Side-chain replacements in a nanobody against a Sulfolobaceae UPF0033 domain-containing protein

Target, the UPF0033 domain-containing protein: MEELNLLDLECPEPFMRVAAKLMKMKEGKLKVTFRDPKCDEMIMEAVKLMDCKVLEHSSNNGTFTLVLEKSNAPGNENKVQELGGC

Starting nanobody: EVQLVESGGGLVQAGGSLRLSCAASGFTLGIFMRTWYRQAPGKEREWVAAIQAKGQIHYADSVKGRFTISRDNSKNTVYLQMNSLKPEDTAVYYCNVFLITRRGGLRAYWGQGTQVTVSS

Structure prediction before any mutation:
Amino acid sequence: MEELNLLDLECPEPFMRVAAKLMKMKEGKLKVTFRDPKCDEMIMEAVKLMDCKVLEHSSNNGTFTLVLEKSNAPGNENKVQELGGC
Amino acid sequence: EVQLVESGGGLVQAGGSLRLSCAASGFTLGIFMRTWYRQAPGKEREWVAAIQAKGQIHYADSVKGRFTISRDNSKNTVYLQMNSLKPEDTAVYYCNVFLITRRGGLRAYWGQGTQVTVSS
């Protein structure tokens, strides 16, 4: 599982790092940690638009943890590729 | 097809001002976010300023108080007003945009860049 530690970054940089990583990945899980609540809102809007599967989305002691899955499932692979998302 | 065209770069003396423009065309879909990045020789590309579709604005600490990002949605153009320029601001400045696609996805696009050179 790939990880991005973005705890020291301010919005919008955590979003940009997540988006760039997801665009490079073929498939798999990505764990992301970050702190800015406004960046949580931005990232979750983007994740919904990209139709990524959210395996975990929680906060603890001011740290957000987000686990996303990019899938190349046989039943939906062309649909995801056409939309430029997950 | 989506095109981004940066303009407004050039040579200016320290303390001077420049206004960069990034005109976007070739789409009928919404814009999620517009960003200015810059890259100085021998350094990695760094973000400078961003404006979200909802109007929220962000600046890198190195430019706060000197640079102002703005937009004209009727022209699909984002601007970067750069005041009190320093030699350290010398870089190629890039426009980046995230577009919402017809089916709800996101796509990122980059312009070719415009050179800003600040002399002492």

The site comprised two helical stretches of the target, one bearing E13, F15, M16, A19 and M23 and the other M42, E45, A46, L49 and M50, together with loop residues C11 and P12 and the C-terminal region around L83. The starting nanobody met this largely nonpolar surface with all three complementarity-determining regions (CDRs) and part of its framework. Residues are numbered sequentially along each chain, without an antibody numbering scheme.

All structures and binding effects were computed, and none was measured. Each step made one replacement in the nanobody and was compared with the baseline, the best design up to that point.

The first step, H58->I in CDR2, left computed binding essentially unchanged. Histidine had lain against target C11 and P12, whereas isoleucine kept only C11. Nearby, a hydrogen bond to target E13 passed from nanobody W47 to Y37, and contact with target M16 moved from nanobody M33 and T35 to F98. These exchanges may have offset one another, and histidine was retained.

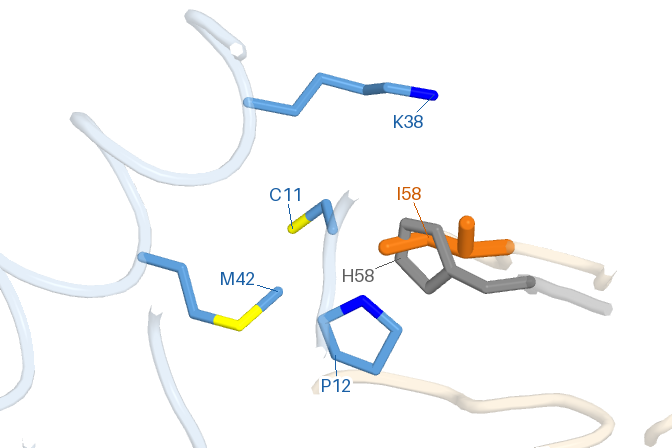
H58->I beside target C11, P12, K38 and M42, with the old side chain in gray, the new one in orange and target residues in blue. Dashes in these pictures mark polar contacts in a single prediction; the discussion ignores those that don't recur across predictions.

T101->A in CDR3 also had no appreciable effect on predicted affinity. Both side chains only grazed target L83, which suggested that the threonine hydroxyl contributed little. Nanobody F98 lost contact with target A19, and the replacement was not kept.

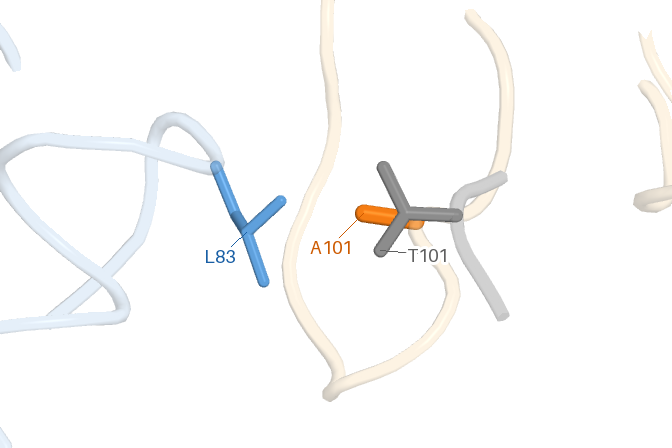
T101->A near target L83.

With F32->Y in CDR1, computed binding went down. The phenylalanine had been seated among target F15, M42, E45, A46 and L49, but the tyrosine variant could not be placed reliably. The added hydroxyl may have been hard to accommodate in these mostly nonpolar surroundings.

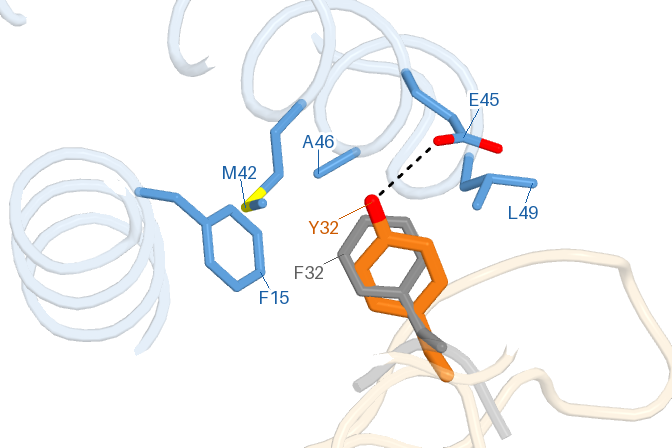
F32->Y with target F15, M42, E45, A46 and L49.

At the next CDR1 position, M33->W was expected to reduce affinity. Methionine had fitted between target P12, F15, M16 and M42. The variant's binding geometry was uncertain, but a rigid indole was plausibly too bulky for a space occupied by a slender, flexible chain.

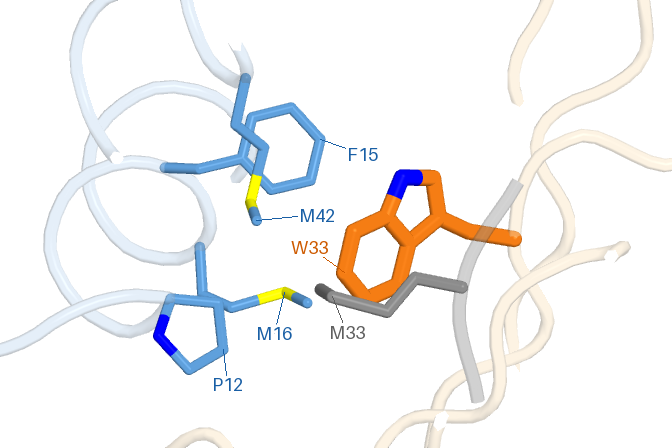
M33->W with target P12, F15, M16 and M42.

I100->L in CDR3 lowered computed binding. Isoleucine had rested against target L49, and no dependable arrangement emerged for the leucine variant. Because the two residues are equal in size and similarly nonpolar, the position of the branch may have mattered, either for the fit or for the shape of the loop.

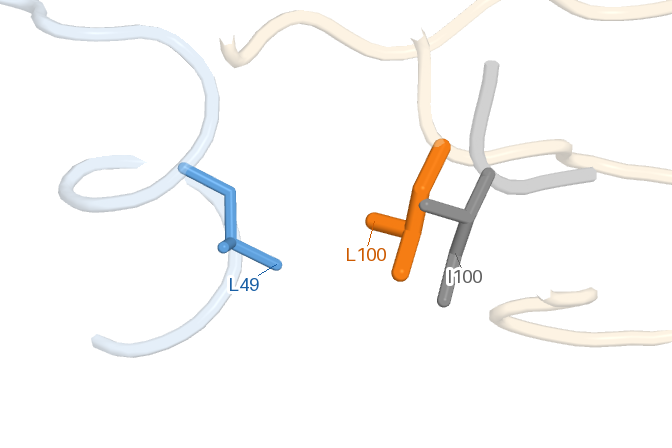
I100->L beside target L49.

Computed binding also fell after K54->N in CDR2. The lysine had formed a salt bridge with target E45, which the shorter, neutral asparagine could not reproduce. Loss of this charge pair was a likely cause, although the modelled complex was too uncertain to confirm it.

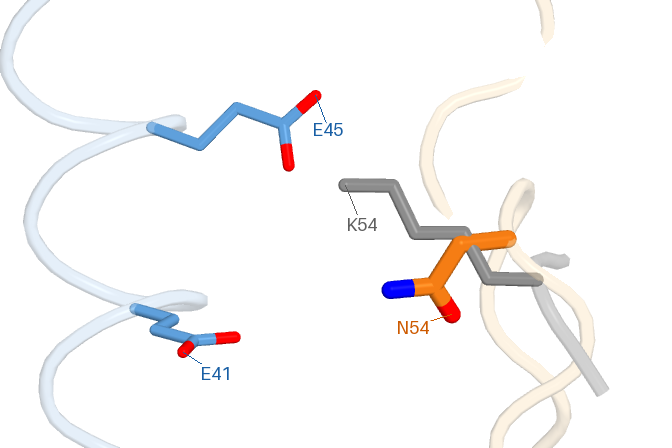
K54->N with target E41 and E45.

I100->R was predicted to reduce affinity. Arginine still touched target L49, while nanobody F98 lost target A19, a change also seen with the harmless T101->A. The contacts therefore explained little. Together with the leucine result, this pointed to a preference for the β-branched shape of isoleucine.

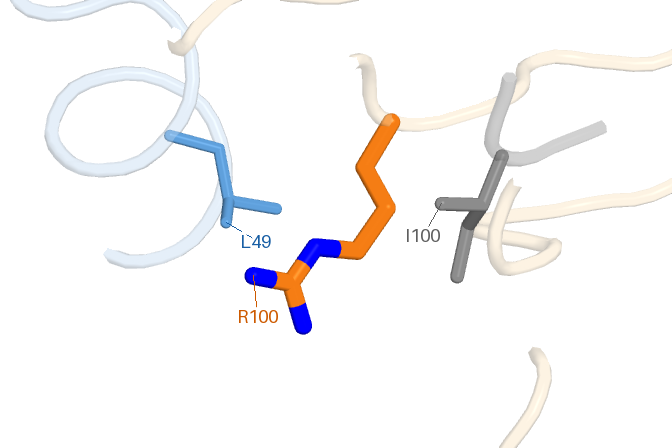
I100->R beside target L49.

M33->K sent computed binding sharply down, and the variant had no well-defined position on the target. Lysine resembles methionine in length and flexibility, but would have brought a charge among target P12, F15, M16 and M42. The cost of stripping water from that charge probably accounted for the larger penalty than with tryptophan.

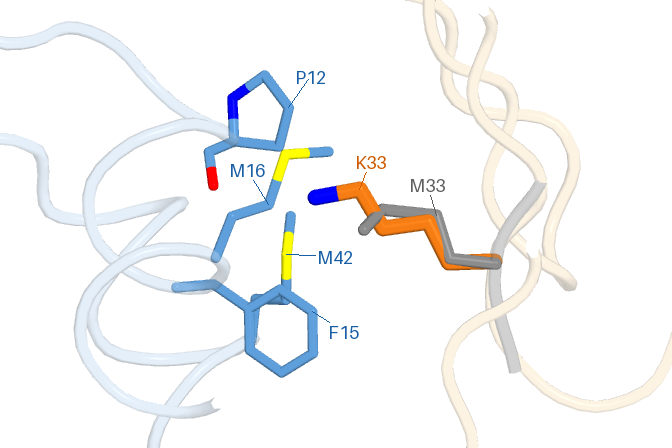
M33->K with target P12, F15, M16 and M42, the variant laid onto the earlier design's pose.

R34->T in CDR1 was likewise expected to reduce affinity greatly. The arginine had made no persistent contact with the target, and the variant yielded no trustworthy complex, so contacts offered no explanation. R34 may have supported the nanobody's own structure next to F32 and M33. The starting design remained the baseline.

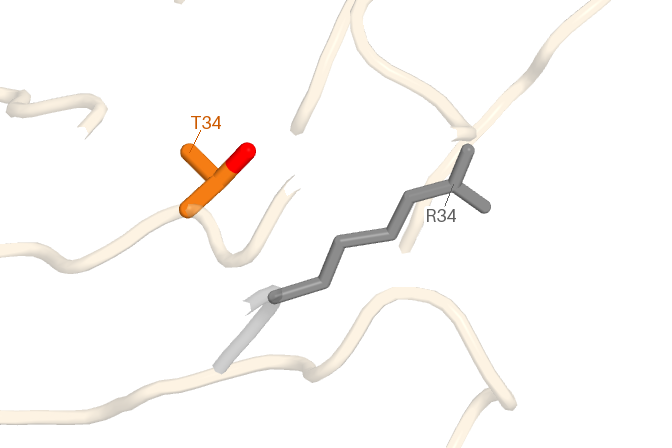
R34->T, with no target residue close enough to be drawn.

H58->F raised computed binding substantially. Phenylalanine kept the histidine's contacts with target C11 and P12 and extended to M42, which nanobody M33 no longer touched. An unfavorable approach between nanobody D61 and target E10, both acidic, also disappeared. Since isoleucine had brought no gain here, a broad nonpolar ring seemed to suit this proline- and sulfur-containing patch better than hydrophobicity alone. This design became the baseline.

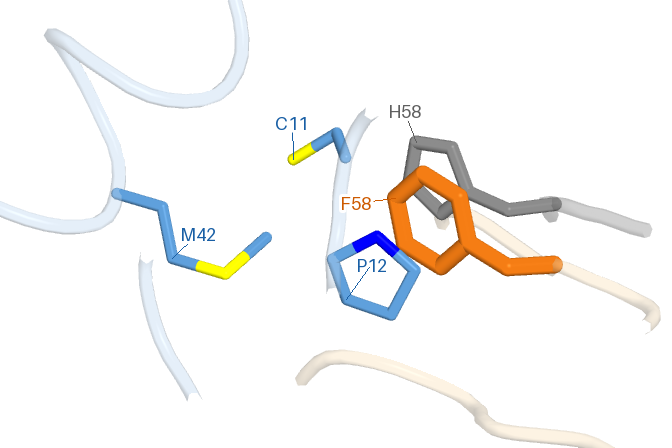
H58->F with target C11, P12 and M42.

Predicted affinity held steady with F98->Y in CDR3. Tyrosine preserved the contacts with target F15 and A19 and also reached M23, while nanobody K54 lost a salt bridge to target E41 that was present in this baseline. Position 98 apparently had room for a hydroxyl, unlike position 32, but the replacement offered no advantage and was not adopted.

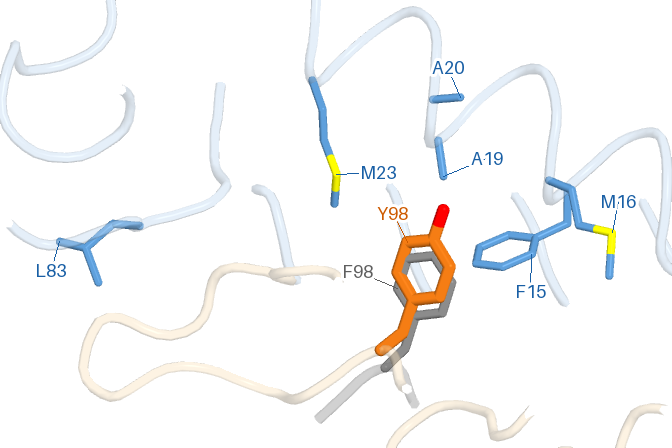
F98->Y with target F15, M16, A19 and M23.

F32->I made little difference to computed binding. Isoleucine retained target F15 but gave up M42, E45, A46 and L49. In CDR3, I100 gained target A46 and M50, L106 exchanged target A46 for A19, and G105 lost its backbone hydrogen bond to target L49. The bridge between nanobody K54 and target E41 was also lost. Repacking of CDR3 may have compensated for the smaller hydrophobic side chain. Phenylalanine stayed in the baseline.

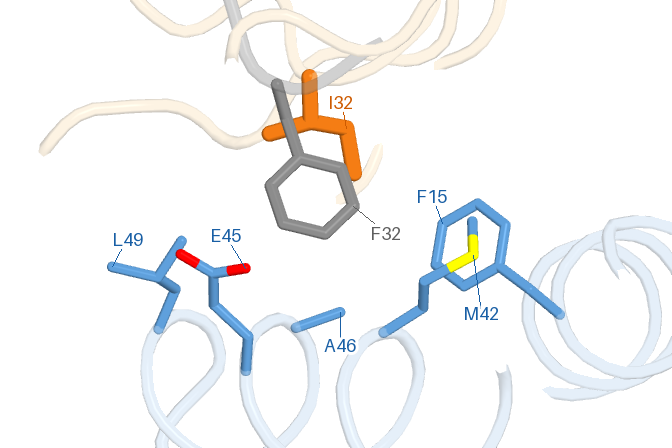
F32->I with target F15, M42, E45, A46 and L49.

A large drop in computed binding followed F58->S. Where the ring had spanned target C11, P12 and M42, serine merely brushed P12. Nanobody W47 lost target E13 and M16, M33 traded target M16 for M42, and D61 again came close to target E10. The small polar residue presumably left the patch uncovered and its neighbors less well supported.

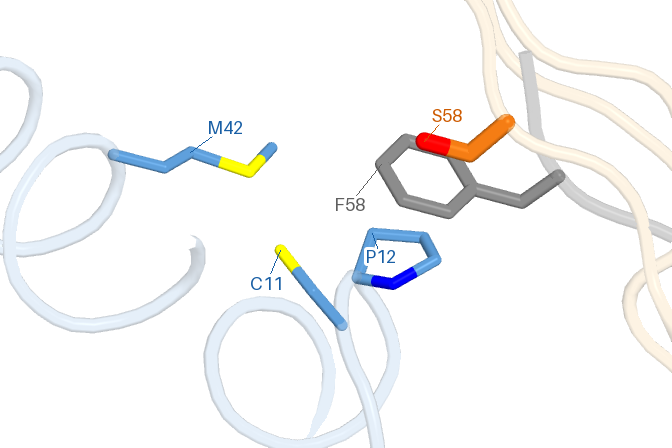
F58->S with target C11, P12 and M42.

G104->K in CDR3 was expected to enhance affinity. Glycine had lightly touched target L49 and M50, yet lysine made no lasting contact of its own. Instead, nanobody I100 gained target A46 and M50, and Q52 formed a hydrogen bond to target E45. Nanobody L106 released target A46 and L49, and the backbone bond from G105 to target L49 was lost. The benefit therefore appeared indirect, perhaps because replacing a flexible glycine favored a different loop conformation. K104 was carried forward alongside F58 as the new baseline.

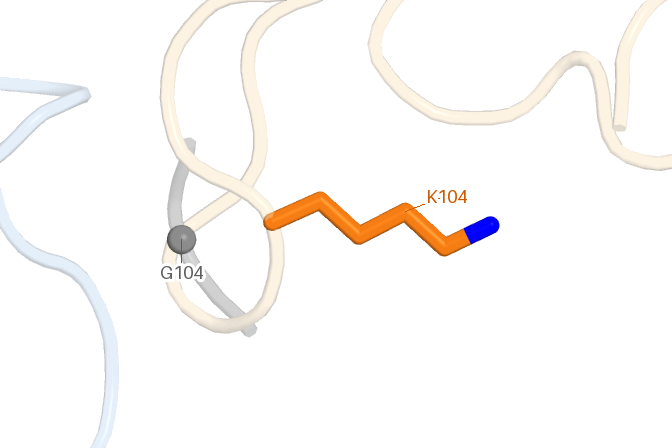
G104->K, with the old binder laid onto the new pose and no target residue close enough to be drawn.

Computed binding went down steeply with A50->I in CDR2. Alanine had only skimmed target P12, whereas isoleucine pressed against P12 and M16, and the nanobody shifted on the target. CDR1 lost contacts from F32 to target M42, from M33 to target P12 and from T35 to target M16. New contacts from CDR3 to target D51 and G84 did not compensate. The larger side chain probably acted as a wedge in an already filled space.

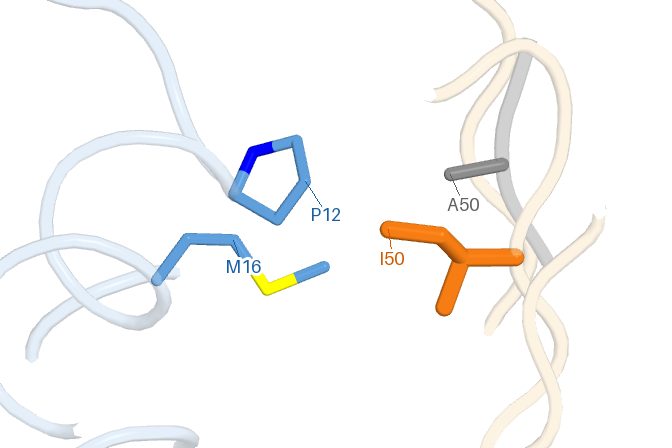
A50->I with target P12 and M16.

F32->S was predicted to weaken binding markedly. Serine held none of the phenylalanine's contacts, although neighboring I31 picked up target E45 and L49. Nanobody Q52 lost its hydrogen bond to target E45, I100 lost target M50, and R102 lost a backbone bond to target G84. Given the tyrosine and isoleucine results, position 32 seemed to need a sizeable, wholly nonpolar side chain, though not necessarily a ring.

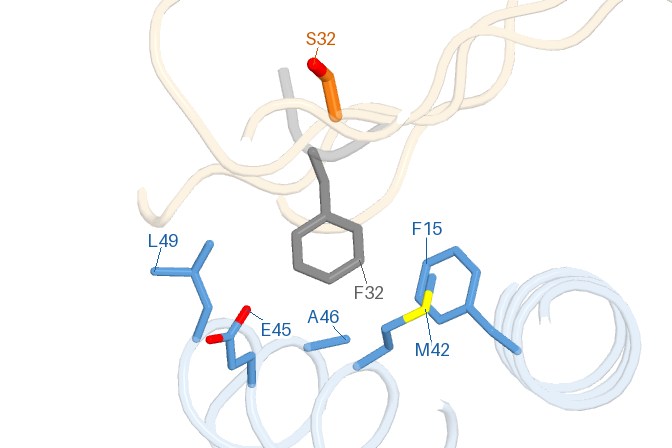
F32->S with target F15, M42, E45, A46 and L49.

A53->S in CDR2 left the predicted affinity about where it was. Alanine had no regular target partner, and serine came only marginally into contact with target E45. The position appeared peripheral enough to tolerate a small hydroxyl, and alanine was retained.

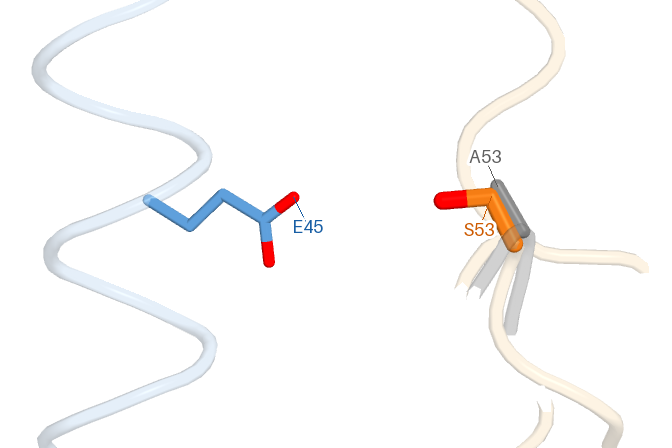
A53->S near target E45.

R103->T in CDR3 caused a large fall in computed binding. Arginine had made only glancing contact with target L83 and G84, and threonine made no consistent contact. The nanobody nevertheless shifted, with I100 losing target A46 and M50 and R102 losing its backbone bond to target G84. Nanobody G105 regained its bond to target L49, and L106 returned to target F15 and A46. This partly reversed the rearrangement seen with K104, suggesting that R103 helped to hold the loop in place.

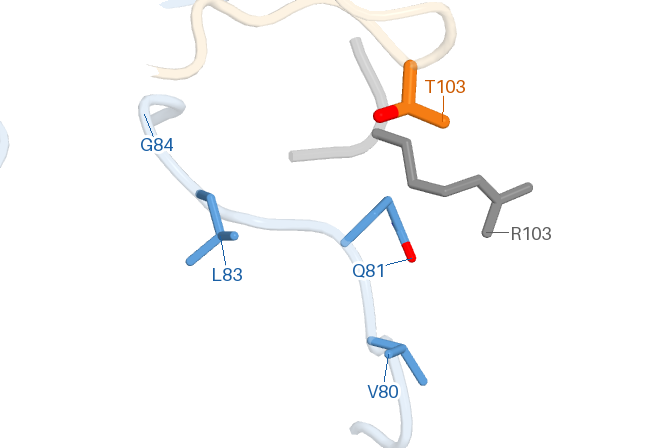
R103->T with target V80, Q81, L83 and G84.

F58->N was expected to reduce affinity strongly. Asparagine kept target P12 but lost C11 and M42, and the binding orientation changed. Nanobody W47 lost target M16, Q52 its bond to target E45, and I100 target A46, despite some new CDR3 contacts. As with serine, a smaller polar group seemed unable to substitute for the phenyl ring, and the baseline was kept.

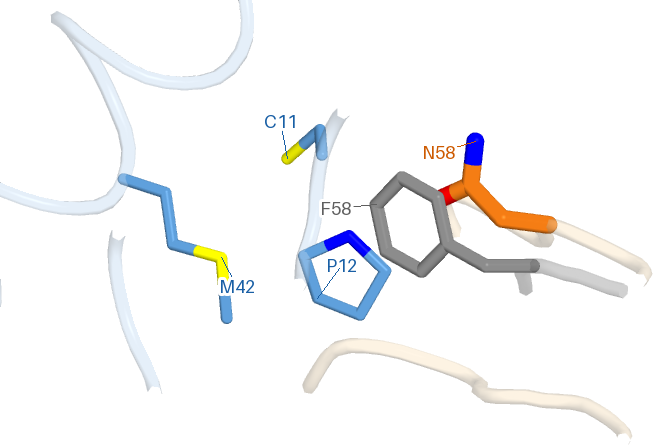
F58->N with target C11, P12 and M42.

The best design overall was H58->F + G104->K. Its computed binding was far above that of the starting nanobody, and its interface was modelled with confidence.

Final nanobody: EVQLVESGGGLVQAGGSLRLSCAASGFTLGIFMRTWYRQAPGKEREWVAAIQAKGQIFYADSVKGRFTISRDNSKNTVYLQMNSLKPEDTAVYYCNVFLITRRKGLRAYWGQGTQVTVSS

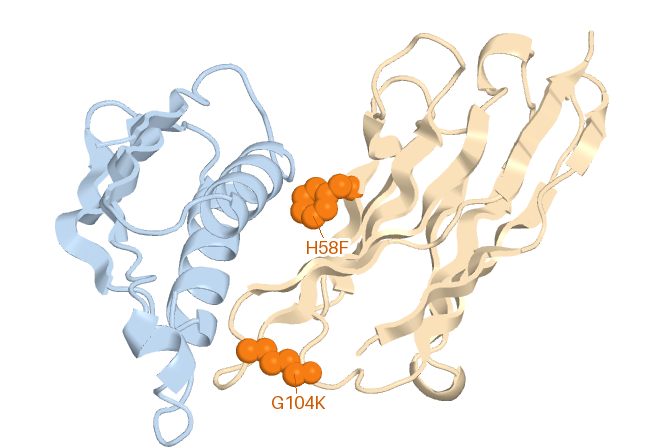
The final complex, with the target in pale blue, the nanobody in pale orange and the side chains that differ from the start as orange spheres.

The predictions favored close nonpolar coverage of the target's two helices and adjoining loop. On the nanobody, this meant phenylalanine at 58 over target C11, P12 and M42, phenylalanine or isoleucine at 32 against target F15, and methionine at 33 among target P12, F15 and M16. Position 98 accepted either phenylalanine or tyrosine along target F15, A19 and M23, while position 100 preferred isoleucine beside target A46, L49 and M50. Framework Y37 and W47 and CDR3 L106 completed the surface but were not varied.

Around these contacts, the predictions favored lysine at 54 opposite target E45, lysine over glycine at 104, and retention of R34 and R103 despite their scant direct contact. They disfavored small polar residues at 32 and 58, tyrosine at 32, charge or extra bulk at 33, leucine or arginine at 100, and enlarging A50 to isoleucine.